Mutating a minibinder against a Microgenomates response regulatory domain

The target is a response regulatory domain-containing protein from the Microgenomates group.

Target sequence: MKSILLVEDDLDIQTIYSQKLELEGYKVLLASDAHQGLSILKSDHQDLILLDIMLPGKINGFEFLEYIKKDEKLKNIPIIVLTNLDTEKESALRLGARDYLIKANTNLNEIVAKVKKYI

Starting binder sequence: RRRYLSEDDRALAEVLLRRFAEDGIRYSPEEAARLRERLAEKYALMALFNSYKAVSYDPELKRRFLEEIRRDLEEVRRQ

Backbone model:
Amino acid sequence: MKSILLVEDDLDIQTIYSQKLELEGYKVLLASDAHQGLSILKSDHQDLILLDIMLPGKINGFEFLEYIKKDEKLKNIPIIVLTNLDTEKESALRLGARDYLIKANTNLNEIVAKVKKYI
Amino acid sequence: RRRYLSEDDRALAEVLLRRFAEDGIRYSPEEAARLRERLAEKYALMALFNSYKAVSYDPELKRRFLEEIRRDLEEVRRQ
Repeated sequence: MKSILLVEDDLDIQTIYSQKLELEGYKVLLASDAHQGLSILKSDHQDLILLDIMLPGKINGFEFLEYIKKDEKLKNIPIIVLTNLDTEKESALRLGARDYLIKANTNLNEIVAKVKKYI
Repeated sequence: RRRYLSEDDRALAEVLLRRFAEDGIRYSPEEAARLRERLAEKYALMALFNSYKAVSYDPELKRRFLEEIRRDLEEVRRQ
């Protein structure tokens, strides 16, 4: 069973996305900020990361992405950015994100299709 | 056909209506069902949900957003 880390601070979005992905047969782990996300990655293998780059706290989503892509054990985990910030696609892809999706423009079946593309 | 929400749209609408009620919008269970249908017909519900989240940081923008939702509810009541 493939495992997905969802890094998203909004609890309603966490619920909607995790329920859909679980119905599709994925295990979903939830992090509400980058620190929680990094903590999960240290203790549990993840096959894919769904990342909102608009995160609260001291570590922003770009710093999280950079950290993952510089870590020899983590850099090969595909990261899909899923966010409503629409100006940072080129920057995120340069940092190693595999895909960049605007939440408001992407229905739940499209998110599942993108996940299946990478795992 | 249009009266039946997809599972995804039902989940989004249910989250939205719960949050609207917490923000003080009052409706009966019957009105809630019709409001869900109207919102799904009028909006892309992912876009509506994300717009609601975007305005939550500013009380005045949130108030204006909720005024539009109250107008949608009034239209449901006129039926």

All structures and binding effects here are computed predictions, not experimental findings.

Trial 1. The starting design is the first baseline, the best binder so far. In its third helix, Met46 rests against target Tyr17, and Phe49 against target Asp12 and Ile13. Could M46P + F49Y weaken the interaction? Prediction: Yes, it likely does. The model cannot place the variant reliably, so there are no new contacts to explain the drop or single out either mutation. The baseline stays.

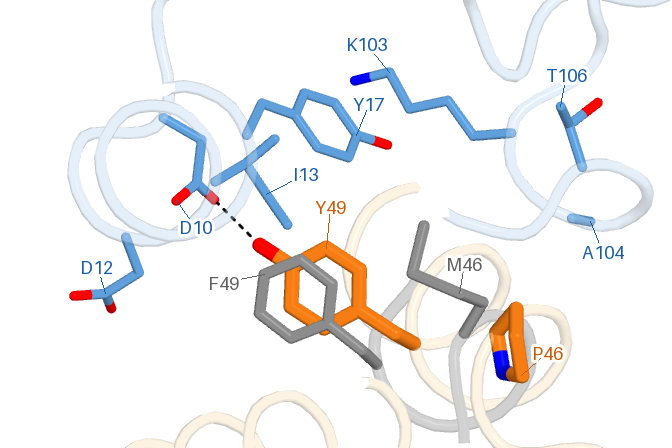
M46P + F49Y near target Asp12, Ile13 and Tyr17, with old side chains gray, new ones orange and target residues blue. Here and below, any dashes link polar atoms that lie close in one sampled model; the text follows the consensus of the predictions, so the two can differ.

Trial 2. Binder Ala47 grazes target Ala104, while binder Lys53 lies against target Asp10 and forms salt bridges to Asp10 and Asp12. If the baseline acquires A47G + K53R, which way does binding move? Prediction: Downward, most likely, with no dependable pose. Glycine may loosen the helix, or arginine's broader tip may fit poorly despite keeping the charge. Neither is kept.

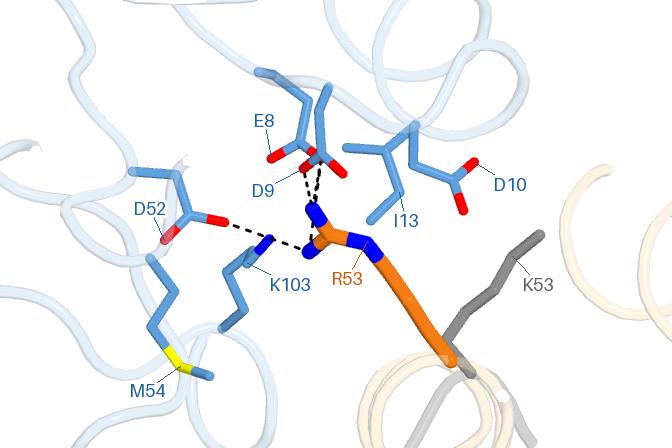
K53R beside target Glu8, Asp10 and Lys103.

Trial 3. Leu12, in the binder's first helix, contacts target Ile16. Binder Asn50 hydrogen-bonds to target Asn84 and sits against Lys103 and Ala104. Up, down or flat: binding after L12Y + N50E? Prediction: Up. Tyr12 spans target Ile16 and Leu108, and Glu50 keeps the Asn84 bond while also packing against that residue. Binder Arg19 gains a salt bridge to target Asp10, and binder Met46 leaves target Tyr17 for Thr106 and Asn107. The ring may cover more hydrophobic surface, and glutamate may suit nearby target Lys103, but the credit cannot be divided. Both enter the baseline.

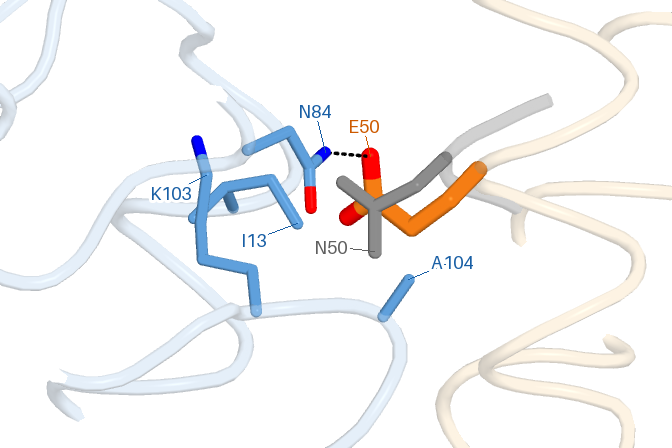
N50E beside target Asn84, Lys103 and Ala104.

Trial 4. Binder Tyr12 now covers target Ile16 and Leu108, and binder Arg18 forms a salt bridge with target Asp12. Could Y12I + R18H weaken the interaction? Prediction: Yes, probably by a lot, and the binder's placement becomes uncertain. Isoleucine has less reach than tyrosine, and histidine is shorter than arginine and mostly neutral, so either could cost a contact. The baseline stands.

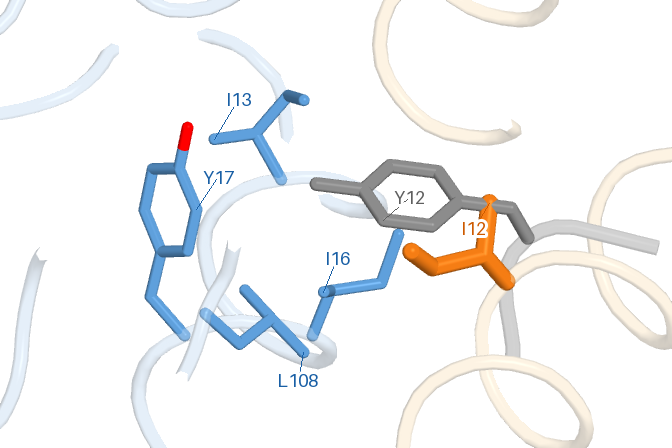
Y12I near target Ile13, Ile16, Tyr17 and Leu108.

Trial 5. In the binder's first helix, Asp8 pairs with target Lys20 and touches Leu108, while Ala11 lies against target Ile16. Should the baseline take on D8W + A11L, where does binding go? Prediction: Steeply downward, most likely, without a trustworthy pose. Tryptophan cannot form the salt bridge, and two larger side chains may crowd the helix off the target. Both are discarded.

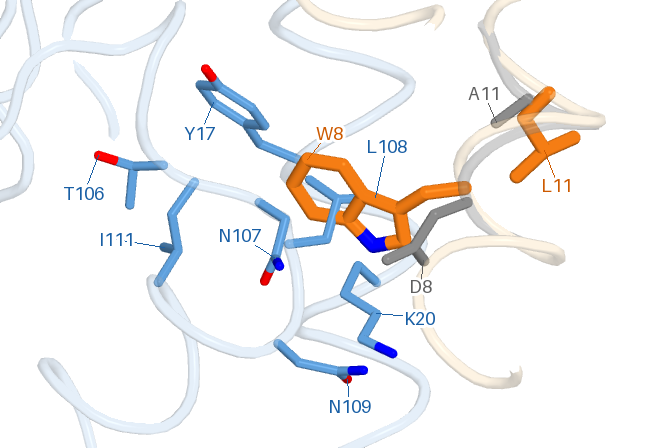
D8W + A11L overlaid on the baseline's pose, near target Tyr17, Lys20 and Leu108.

Trial 6. Binder Phe49 rests on target Ile13. Binder Lys53 forms a salt bridge to target Asp10 but also lies near the like-charged Lys103. Up, down or flat after F49N + K53R? Prediction: Far down, with no clear docking position. Small, polar asparagine is probably a poor partner for isoleucine. Arg53 has now appeared in two losing pairs, though never alone. Neither mutation carries forward.

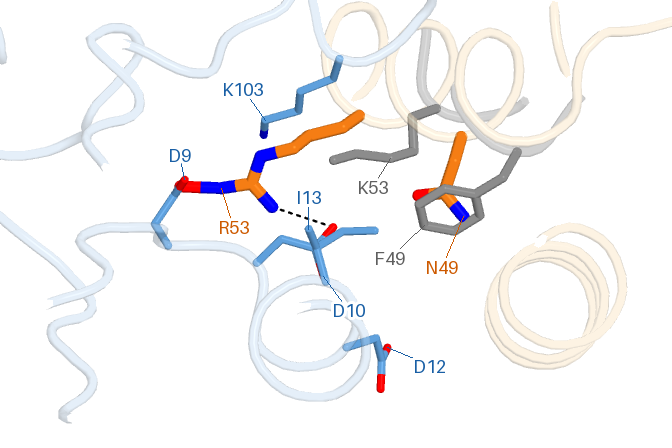
F49N + K53R near target Asp10, Asp12, Ile13 and Lys103.

Trial 7. Binder Glu22 makes no lasting contact with the target. Could E22R weaken the interaction? Prediction: Yes, likely severely, and the model finds no convincing pose. Interface contacts do not explain this. One possibility is that Glu22 steadies binder Arg18 and Arg19, a helical turn away, whereas another arginine repels them. Glu22 stays.

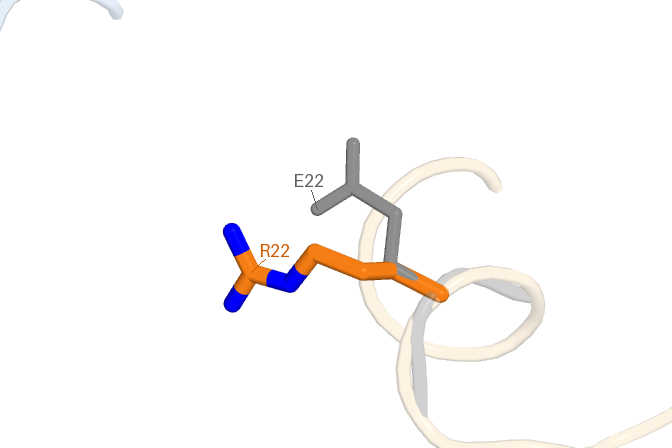
E22R overlaid on the baseline's pose, with no target residue close enough to draw.

Trial 8. Binder Arg18 forms a salt bridge to target Asp12, and binder Arg19 to both Asp10 and Asp12. If the baseline acquires R18Y + R19I, which way does binding move? Prediction: Sharply downward, most likely, leaving the pose unresolved. Removing two positive charges opposite an acidic patch is the plausible cause, although their separate shares are unknown. Both arginines remain.

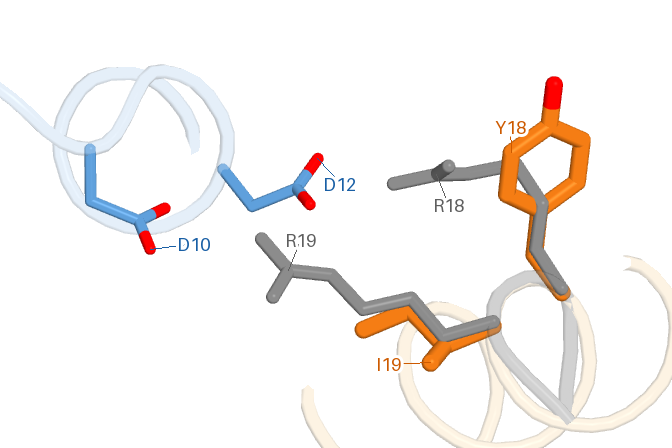
R18Y + R19I overlaid on the baseline's pose, facing target Asp10 and Asp12.

Trial 9. Binder Met46 lies along target Asn105, Thr106 and Asn107, while binder Tyr57 has no consistent target contact. Up, down or flat after M46P + Y57R? Prediction: Up. Pro46 only brushes target Lys103, Ala104, Thr106 and Asn107, and Arg57 makes no stable contact. However, binder Ala47 gains a backbone-to-backbone hydrogen bond with target Ala104, and binder Asp8 packs against target Lys20 again. Compact proline may let the backbones approach, though Arg57 could also contribute. M46P was part of a loss in trial 1, so the surrounding sequence seems to matter. Both join the baseline.

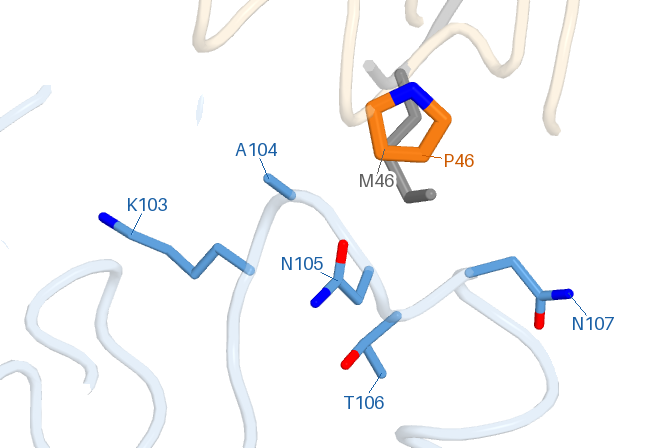
M46P beside the target stretch from Lys103 to Asn107.

Trial 10. Binder Val15 touches target Asp12 and Ile16, and binder Phe49 touches target Ile13. Could V15K + F49M weaken the interaction? Prediction: Yes, likely by a wide margin, with no reliable pose. Lysine could complement Asp12 but may be too long for this spot, and flexible methionine lacks the ring's flat packing surface. The baseline is unchanged.

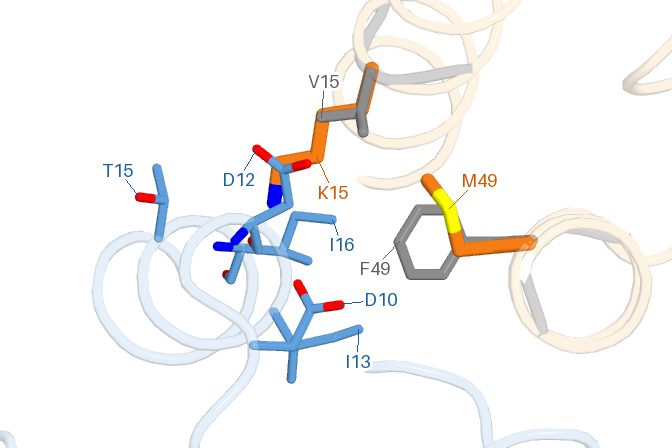
V15K + F49M overlaid on the baseline's pose, near target Asp12, Ile13 and Ile16.

Trial 11. Binder Pro46 lightly touches target Lys103, Ala104, Thr106 and Asn107. Should the baseline take on P46G, where does binding go? Prediction: Downward, most likely. Gly46 holds no steady contact, the backbone bond from binder Ala47 to target Ala104 disappears, and binder Glu50 stops packing against target Asn84. Smallness alone is apparently not enough, and proline's rigidity may help position the neighboring backbone. Pro46 is retained.

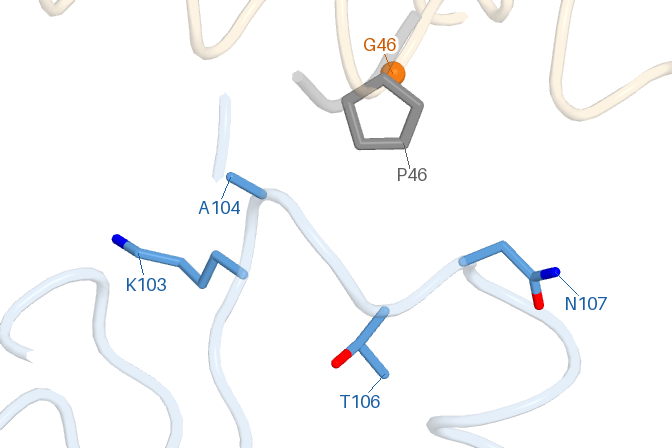
P46G near target Lys103, Ala104, Thr106 and Asn107.

Trial 12. Binder Phe49 sits on target Ile13, while Leu61, in the binder's fourth helix, has no persistent target contact. Up, down or flat after F49Y + L61A? Prediction: Roughly flat. Tyr49 keeps the Ile13 contact and hydrogen-bonds to target Asp10 and Asp12, and Ala61 stays out of the interface. Binder Arg19, though, loses its salt bridge to Asp10, so the new bonds may merely replace an old one. The pair is not adopted.

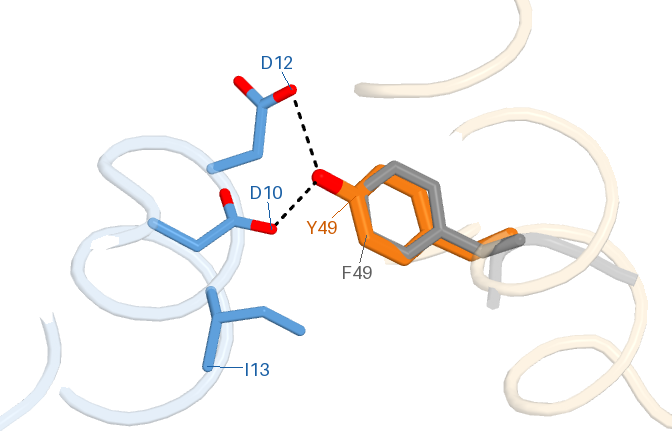
F49Y beside target Asp10, Asp12 and Ile13.

Trial 13. Binder Arg18 pairs with target Asp12. Binder Glu50 hydrogen-bonds to target Asn84 and packs against it and Ala104. Could R18Q + E50L weaken the interaction? Prediction: Yes, it likely does. Gln18 loses hold of the target, and Leu50 packs against target Asn84, Lys103 and Ala104 without the hydrogen bond. The Arg19 bridge to target Asp10 and the Ala47 bond to target Ala104 also go. Extra contacts from binder Phe49 and Lys53 apparently cannot repay these polar losses. The baseline holds.

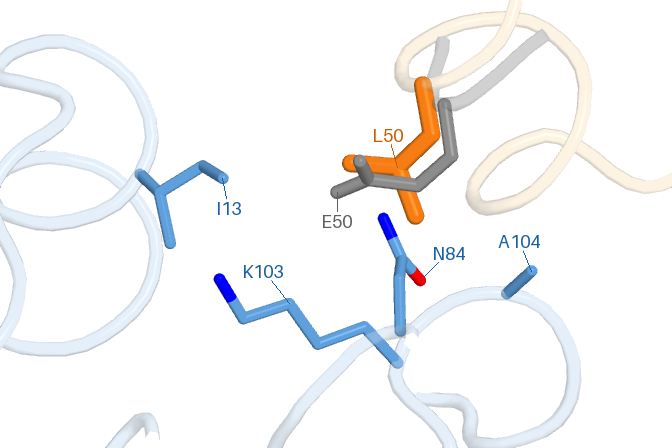
E50L beside target Asn84, Lys103 and Ala104.

Trial 14. Binder Phe49 has target Ile13 as its packing partner. If the baseline acquires F49L alone, which way does binding move? Prediction: Far downward, most likely. Leu49 only skims target Ile13 and Ile16. Binder Arg19 loses its salt bridge to target Asp10, although binder Lys53 gains one to target Asp12. Leucine is hydrophobic too, which suggests that the ring's size and shape are what matter. Phe49 stays.

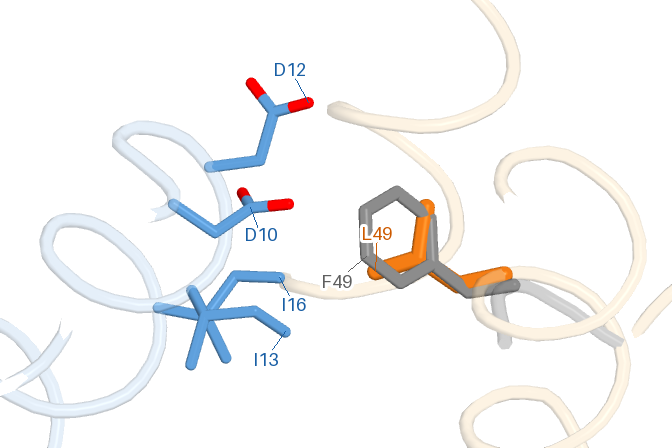
F49L near target Asp10, Asp12, Ile13 and Ile16.

Trial 15. Binder Val15 lies against target Asp12 and Ile16. Up, down or flat after V15A? Prediction: Up. Ala15 keeps the Asp12 contact and gives up Ile16, while binder Phe49 now reaches target Asp12 as well. The smaller side chain may let the binder settle closer, and alanine generally suits a helix better than branched valine. V15A enters the baseline.

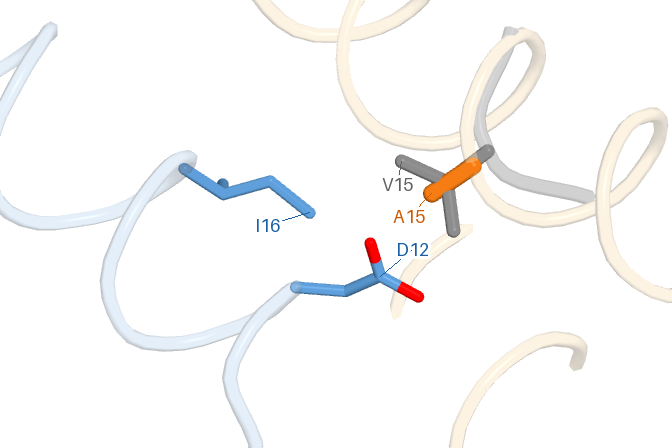
V15A beside target Asp12 and Ile16.

Trial 16. Binder Ala47 hydrogen-bonds through its backbone to target Ala104, and binder Phe49 packs against target Asp12 and Ile13. Could A47V + F49V weaken the interaction? Prediction: Yes, probably greatly, and no credible pose emerges. Val49 removes the ring, as Leu49 did, while Val47 may crowd the close backbone approach. Neither is kept.

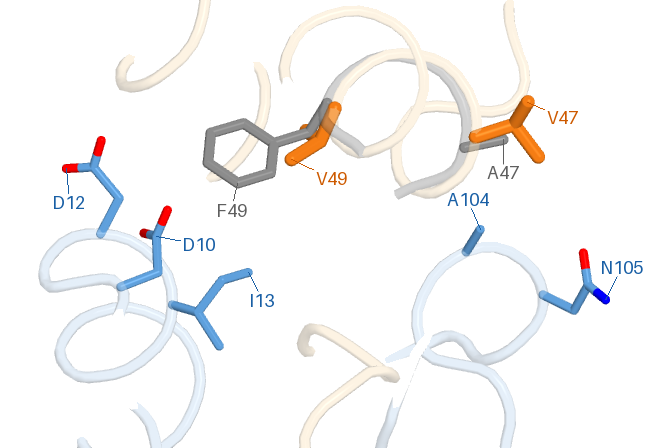
A47V + F49V overlaid on the baseline's pose, near target Asp12, Ile13 and Ala104.

The best design comes from trial 15 and carries L12Y + V15A + M46P + N50E + Y57R. It is predicted to bind far better than the start, and its modelled interface is confident.

Final binder sequence: RRRYLSEDDRAYAEALLRRFAEDGIRYSPEEAARLRERLAEKYALPALFESYKAVSRDPELKRRFLEEIRRDLEEVRRQ

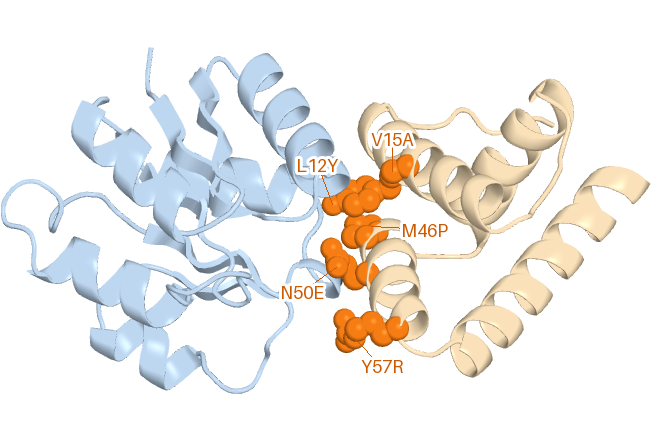
The whole final complex, with the target pale blue, the binder pale orange and side chains that differ from the start as orange spheres.

What does this target want from a binder? Along the binder's first helix, the predictions favor acidic Asp8 opposite target Lys20, aromatic Tyr12 across target Ile16 and Leu108, and small alanines at 11 and 15. They favor positive charge facing target Asp10 and Asp12, supplied by binder Arg18, Arg19 and Lys53. In the third helix, they favor an aromatic ring at 49 on target Ile13, a hydrogen-bonding side chain such as Glu50 at target Asn84, and rigid Pro46 beside Ala47, whose backbone meets target Ala104. Of these, only positions 15, 46 and 49 were mutated alone, so the other preferences are less certain.

The predictions argue against a non-aromatic residue at binder position 49, glycine at 46 and arginine at 22, even though 22 lies outside the interface. More tentatively, they disfavor added bulk at 8, 11, 15 or 47, arginine at 53, and trading away the binder's salt bridges.